The target was a PqqD family protein from Bacillota, or possibly a single domain of one. Its binding site lay mainly on strands, comprising T21, I23, E26 to M30 and K36 to L40, together with the loop residue D24 and the helical residues L82, K85, L86 and E89. All structures and outcomes described here were computed, and none was measured.

Target sequence: MASKKLELKDRIIRREDISTTIIDGELGMMSEEKGKYYTLDFIGTRVWELIEQPMTVDELIVLLMKEYEVDRLTCEVDLLELLNKLLKEELIKMAEA

The binder was a nanobody of 125 residues, numbered sequentially along its chain.

Starting sequence: EVQLVESGGGLVQPGGSLRLSCAASGFTSSFASIAWFRQAPGKEREGVSGIITGFGETYYADSVKGRFTISSDNAKNTVYLQMNSLRPEDTAVYYCARQKDELEITFDESYFDYWGKGTLVTVSS

The starting design, which served as the first baseline, engaged the target with all three CDRs. In CDR1, S29 and S30 formed hydrogen bonds and F31 lay against the strands. I52, F55 and E57 of CDR2, with L103 and I105 of CDR3, gathered around the target's Y37, while the binder's E104 paired with the target's K36. A script chose the substitutions, and each design was built on the baseline, the best design up to that point.

The first design changed the binder's CDR3: E to S at position 102, I to A at 105 and Y to A at 111. Predicted affinity went sharply down. Of the original residues, only I105 had made steady contact, resting against the target's Y37, and alanine would cover much less of that ring. The new complex could not be modelled reliably, however, and the other substitutions may have disturbed the loop.

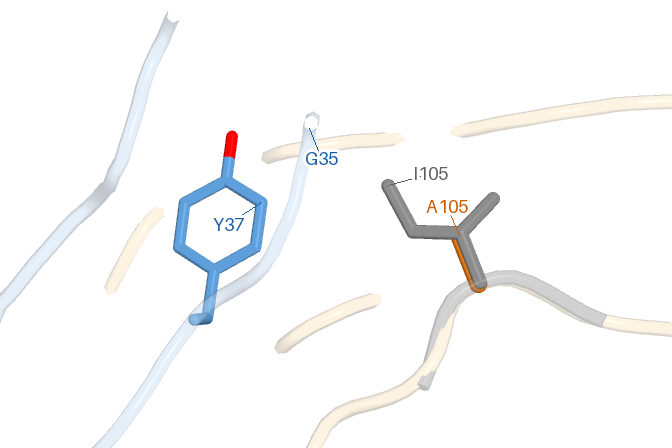
I to A at position 105 near target G35 and Y37, overlaid on the baseline pose, with the old side chain gray, the new one orange and target residues blue. The close-ups each come from a single predicted structure, whose polar contacts are dashed; the description keeps to bonds found in a majority of the models.

The second design combined S to T at position 30, F to Y at 31 and F to L at 55. Predicted binding deteriorated greatly against the baseline, leaving no dependable pose. F31 had lain on the target's T21, I23, E26 and G28, and F55 on T21, G28, M29 and Y37. Glycine has no side chain, so G28 plausibly offered a flat floor for both rings. An added hydroxyl or a nonplanar leucine may have fitted it poorly.

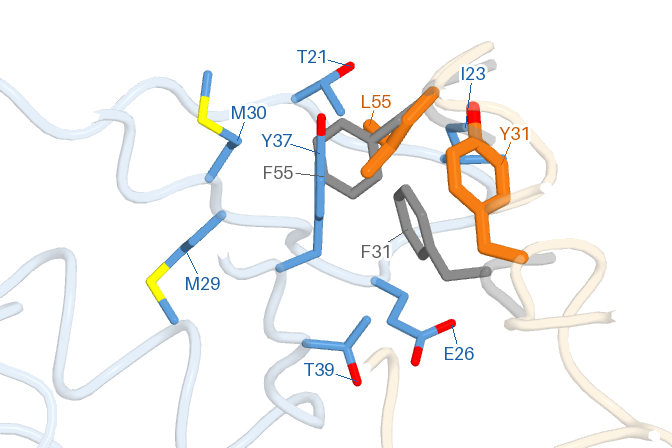
F to Y at position 31 and F to L at 55, overlaid on the baseline pose near target T21, I23, M29 and Y37.

When S to D at position 29, I to V at 52 and F to H at 55 were put into the binder, predicted affinity fell steeply. The binding geometry became uncertain. S29 had hydrogen-bonded to the target's E26, which an aspartate would tend to repel. Valine and histidine also offered less nonpolar surface to the target's Y37 than I52 and F55 had.

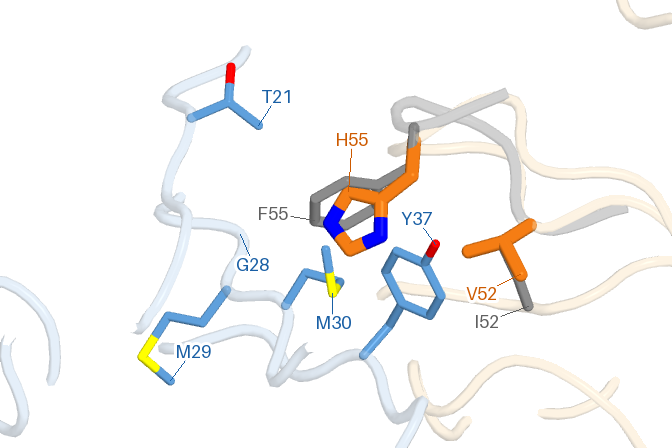
F to H at position 55 and I to V at 52, overlaid on the baseline pose beside target G28, M29 and Y37.

With S to R at position 30, F to E at 31 and I to A at 52, the binder was predicted to hold the target far more loosely. The small S30 had touched the target's I23 and hydrogen-bonded to D24. Arginine might have complemented that acid, but no trustworthy pose emerged to show it. Glutamate at 31 meanwhile brought a charge to a largely nonpolar patch, and alanine at 52 probably fell short of the target's Y37.

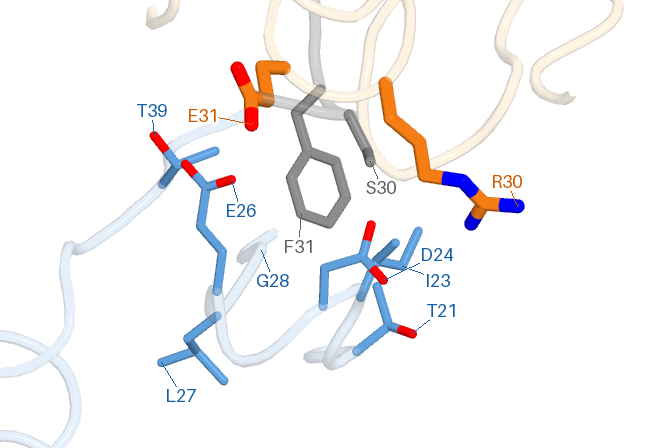
F to E at position 31 and S to R at 30, overlaid on the baseline pose near target I23, D24 and E26.

The fifth design carried S to R at position 29, F to D at 31 and F to Y at 55. Computed affinity dropped heavily, and the binder's placement was unresolved. Any attraction between the new arginine and the target's E26 apparently failed to offset the other changes. Aspartate could hardly reproduce the broad contact of F31, and tyrosine at 55 added a hydroxyl that would need both room and a partner.

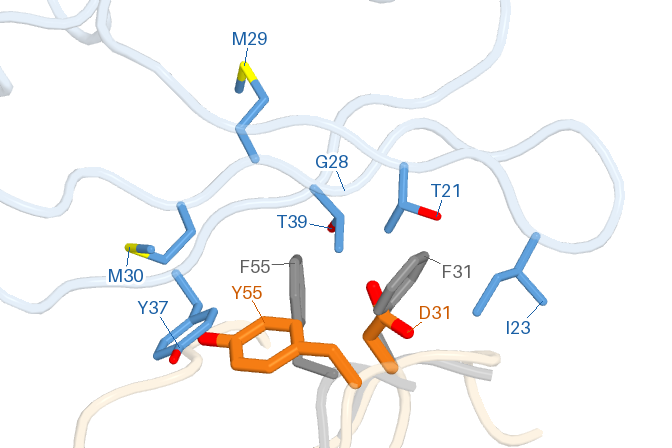
F to D at position 31 and F to Y at 55, overlaid on the baseline pose near target T21, G28, M29 and Y37.

Next came S to V at position 30, G to T at 54 and L to Y at 103. Modelled binding was much poorer than the baseline's, with no settled arrangement. Valine lacked the hydroxyl that serine could offer the target's D24. G54 had only grazed the target's I23, and threonine may have crowded it or strained CDR2. Tyrosine was also bulkier than the leucine that had rested on the target's Y37 and Y38.

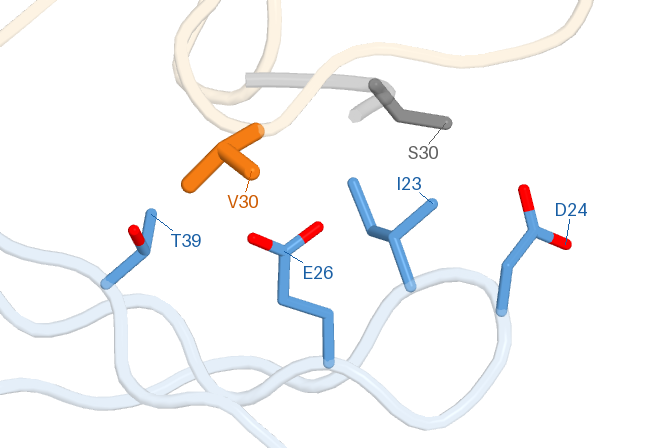
S to V at position 30, overlaid on the baseline pose beside target I23, D24 and E26.

Introducing F to L at position 31, F to I at 55 and E to D at 104 lowered predicted affinity severely. Each substitution preserved hydrophobicity or charge, yet the complex lost its definition, which suggested that shape and reach mattered too. Aliphatic side chains could not present the flat faces of the phenylalanines, and the shorter aspartate may have strained the salt bridge to the target's K36.

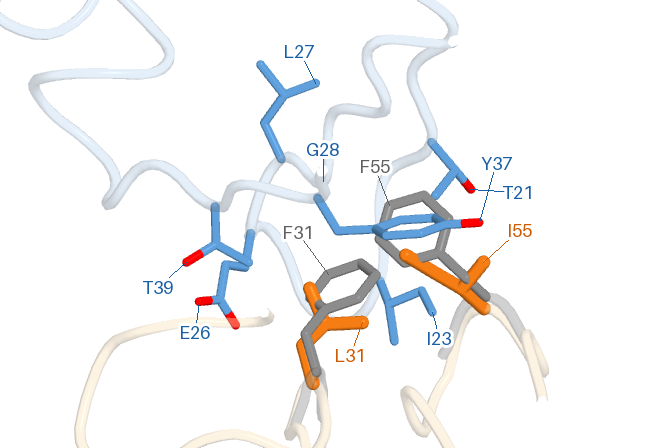
F to L at position 31 and F to I at 55, overlaid on the baseline pose near target T21, I23, G28 and Y37.

The binder bearing S to Y at position 30, F to K at 31 and E to N at 104 was expected to bind much more weakly. Its pose was too uncertain to yield contacts. Asparagine removed the charge that had paired with the target's K36. In CDR1, a large ring replaced the small serine beside the target's I23, and a flexible, charged chain replaced the ring over G28. Any of these could have contributed.

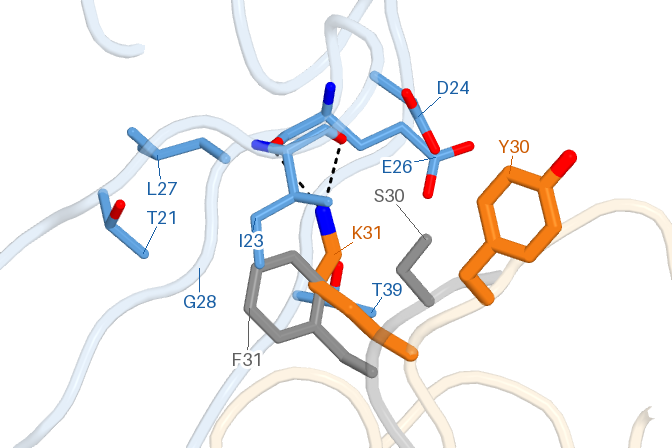
F to K at position 31 and S to Y at 30, shown with target T21, I23, D24, E26 and G28.

The ninth design made S to K at position 29, F to E at 31 and I to D at 105. Predicted affinity declined markedly, again without a credible complex. Lysine suited the target's E26 in charge, but both other substitutions put carboxylates where hydrophobic side chains had met the target. Stripping water from such groups is costly, and the patches at the target's I23 and Y37 probably offered little in return.

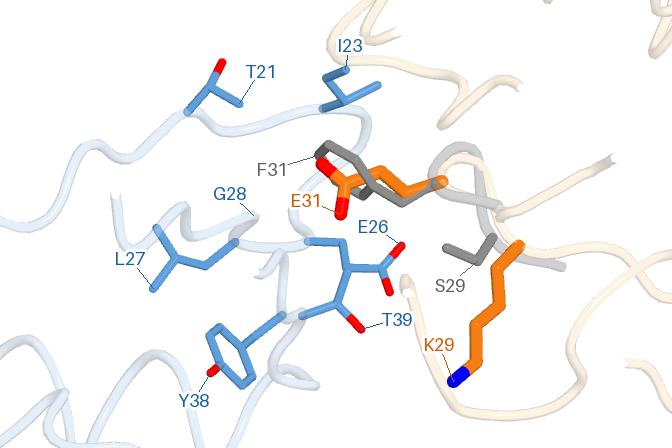
F to E at position 31 and S to K at 29, overlaid on the baseline pose near target T21, I23 and E26.

The tenth paired F to P at position 31 and F to S at 55 with E to Y at 57. Predicted binding worsened relative to the baseline, plainly but less drastically. Both phenyl rings were gone, as was the glutamate that had hydrogen-bonded to the target's Y37. With no reliable pose, the contacts could not explain why the decline was milder.

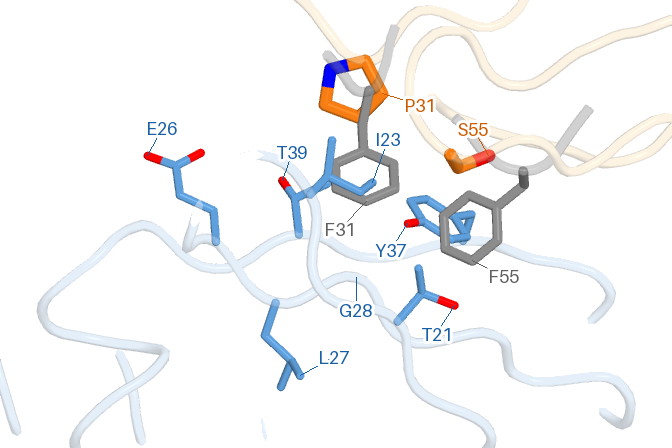
F to P at position 31 and F to S at 55, shown with target T21, I23, G28 and Y37.

When the binder received F to N at position 31, F to L at 55 and E to N at 104, its computed affinity fell a long way. No convincing docked position remained. The substitutions removed both rings from around the target's G28 and the charge opposite K36, so the loss may have been spread across all three loops.

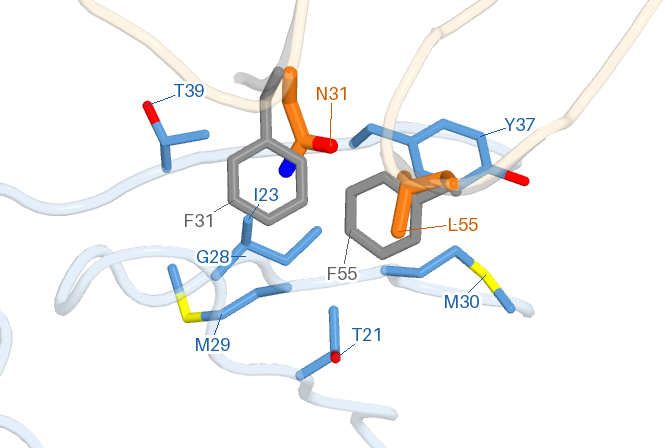
F to N at position 31 and F to L at 55, overlaid on the baseline pose near target T21, G28, M29 and Y37.

With S to V at position 33 in CDR1, and K to R at 100 and S to E at 110 in CDR3, the binder was predicted to grip the target far more tightly. None of these positions made steady contact before or after, but the interface shifted elsewhere. The binder's L103 left the target's Y37, settled against L40 and formed a backbone-to-backbone hydrogen bond with T39. The binder's S30 exchanged its hydrogen bond to D24 for one from its backbone to E26. The substitutions presumably acted through loop conformation, although their separate contributions were unknown. All three were carried forward in the new baseline.

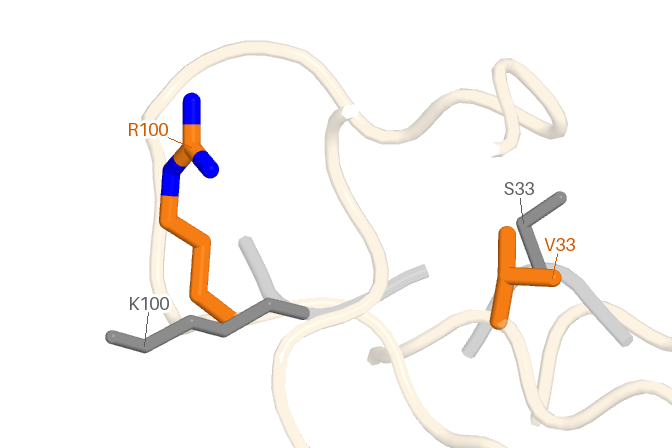
S to V at position 33 and K to R at 100, with no target residue near enough to be drawn.

The thirteenth design introduced D to N at position 101, E to R at 102 and I to L at 105. Predicted affinity went far below that of the new baseline. There, I105 had lain along the target's Y37, Y38 and T39 and shared a backbone hydrogen bond with Y37, whereas L105 kept only the packing on Y37. The binder's L103 returned to Y37, losing its bond to T39 and its contacts with L40 and K85. D101 had made no steady contact and E102 had merely brushed T39, so their altered charges may have acted by reshaping the loop.

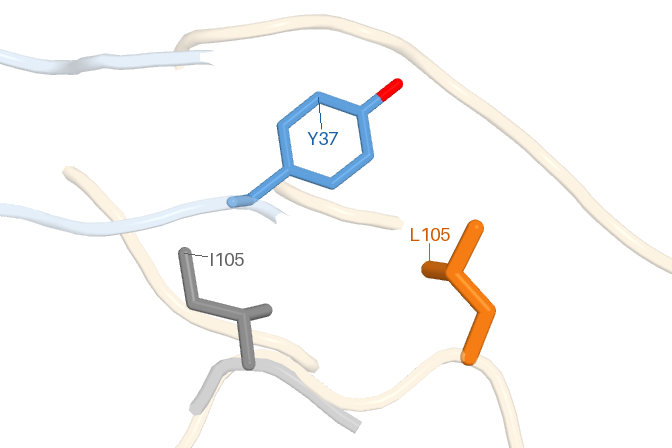
I to L at position 105 beside target Y37, with the baseline binder overlaid on the new pose.

The following design combined E to R at position 102, L to I at 103 and I to L at 105. Computed binding deteriorated sharply, and no pose could be trusted. In the baseline, L103 had nestled among the target's Y38, L40, K85 and L86, and both it and I105 had paired with the strand's backbone. Moving the side-chain branches could have disturbed that fit. Alternatively, the charge reversal at 102, with the target's K85 close to the neighbouring residue, may have displaced the loop.

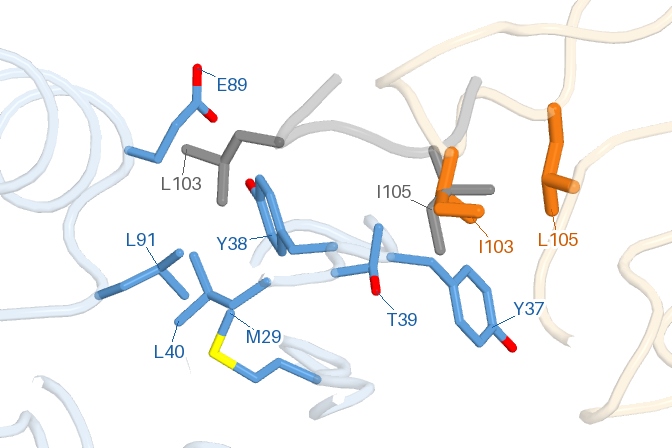
L to I at position 103 and I to L at 105, overlaid on the baseline pose along target Y37 to L40.

Placing S to I at position 30, F to Y at 55 and E to L at 102 in the binder cut predicted affinity substantially and left the complex ill defined. S30 had sat against the target's I23 with its backbone bonded to E26, and isoleucine, like every replacement tried there, may have been too bulky. Tyrosine at 55 again added a polar tip to the ring that had contacted the target's M29 and Y37.

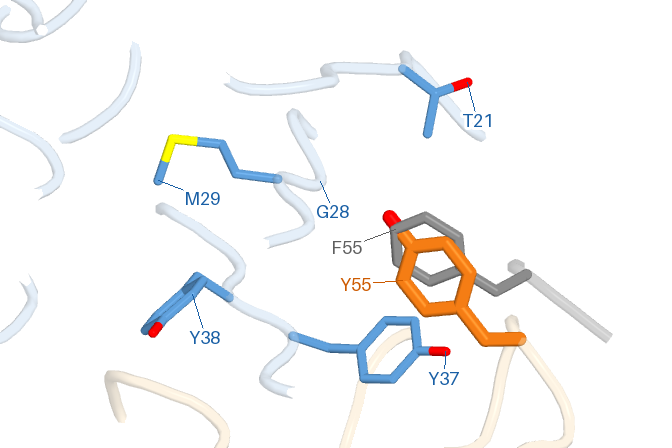
F to Y at position 55, shown with target T21, G28, M29 and Y37.

The binder with G to V at position 54, F to R at 55 and L to F at 103 was modelled as binding far less tightly, in no well-determined orientation. Valine added bulk near the target's I23, and arginine brought charge to the mostly nonpolar seat of F55. Phenylalanine at 103, like tyrosine earlier, may have been too large for the space beside the target's Y38.

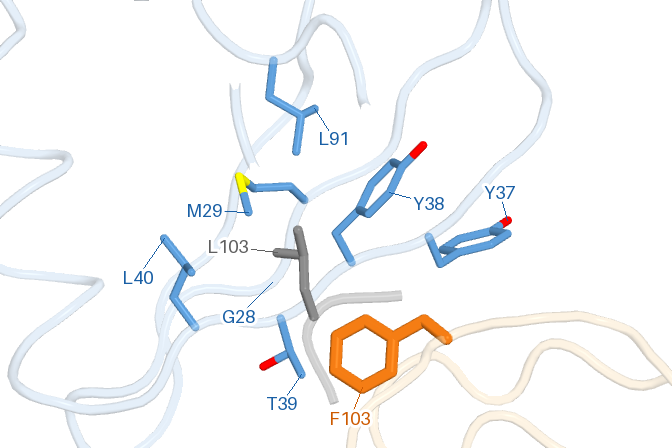
L to F at position 103, overlaid on the baseline pose near target Y38, T39 and L40.

The seventeenth design contained F to L at position 55, E to S at 57 and E to Y at 104. Expected affinity was strongly down, and the pose was unreliable. E104 had lain against the target's K36 and Y38, forming a salt bridge with K36 while sitting near the like-charged E89. Tyrosine would relieve that repulsion but forfeit the bridge. The smaller residues at 55 and 57 probably also left the target's Y37 less well covered.

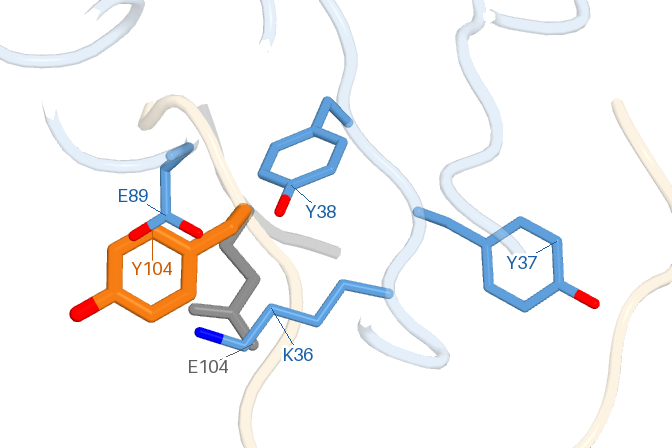
E to Y at position 104, shown with target K36, Y37, Y38 and E89.

Another design brought together L to I at position 103, I to L at 105 and F to L at 112. Predicted binding improved clearly over the baseline. I103 retained the backbone bond to the target's T39 and the packing on L40 and K85, though not on Y38 or L86. L105 preserved the contacts of I105, and position 112 made no steady contact in either form, so these contacts did not explain the gain. The same substitutions at 103 and 105 had fared badly when accompanied by arginine at 102. That contrast implicated the arginine, a benefit from L112, or both. All three substitutions were kept.

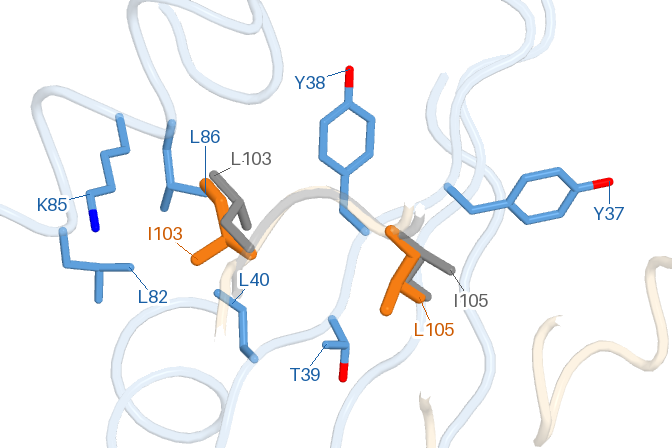
L to I at position 103 and I to L at 105, shown with target Y37 to L40, L82, K85 and L86.

This design was the best overall, carrying V33, R100, I103, L105, E110 and L112. Its predicted binding was far better than the starting design's, although the modelled interface was only moderately confident.

Final sequence: EVQLVESGGGLVQPGGSLRLSCAASGFTSSFAVIAWFRQAPGKEREGVSGIITGFGETYYADSVKGRFTISSDNAKNTVYLQMNSLRPEDTAVYYCARQRDEIELTFDEEYLDYWGKGTLVTVSS

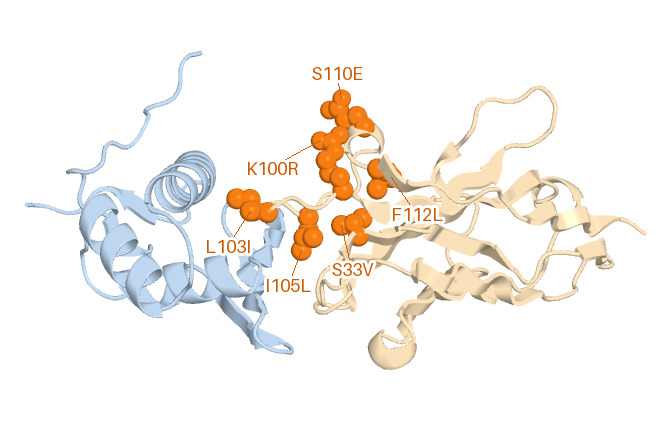
The final complex, with the target pale blue, the binder pale orange and side chains that differ from the start shown as orange spheres.

Taken together, the predictions favored a binder with phenylalanines at 31 and 55, covering the target's strand surface around T21 and G28. They favored a small serine at 30 beside I23, with I52 and E57 against the target's Y37. In CDR3 they favored leucine or isoleucine at 103 and 105, with backbone bonds to the target's T39 and Y37, and a glutamate at 104 to reach K36. V33, R100 and E110 were favored as a group, apparently for supporting the loops.

The predictions disfavored designs that replaced either phenylalanine, even conservatively, enlarged positions 30 or 54, put an aromatic ring at 103 or alanine or aspartate at 105, or gave up the glutamate at 102 or 104. Because substitutions always came in groups, these preferences remained inferences from combinations, and no single position was tested alone.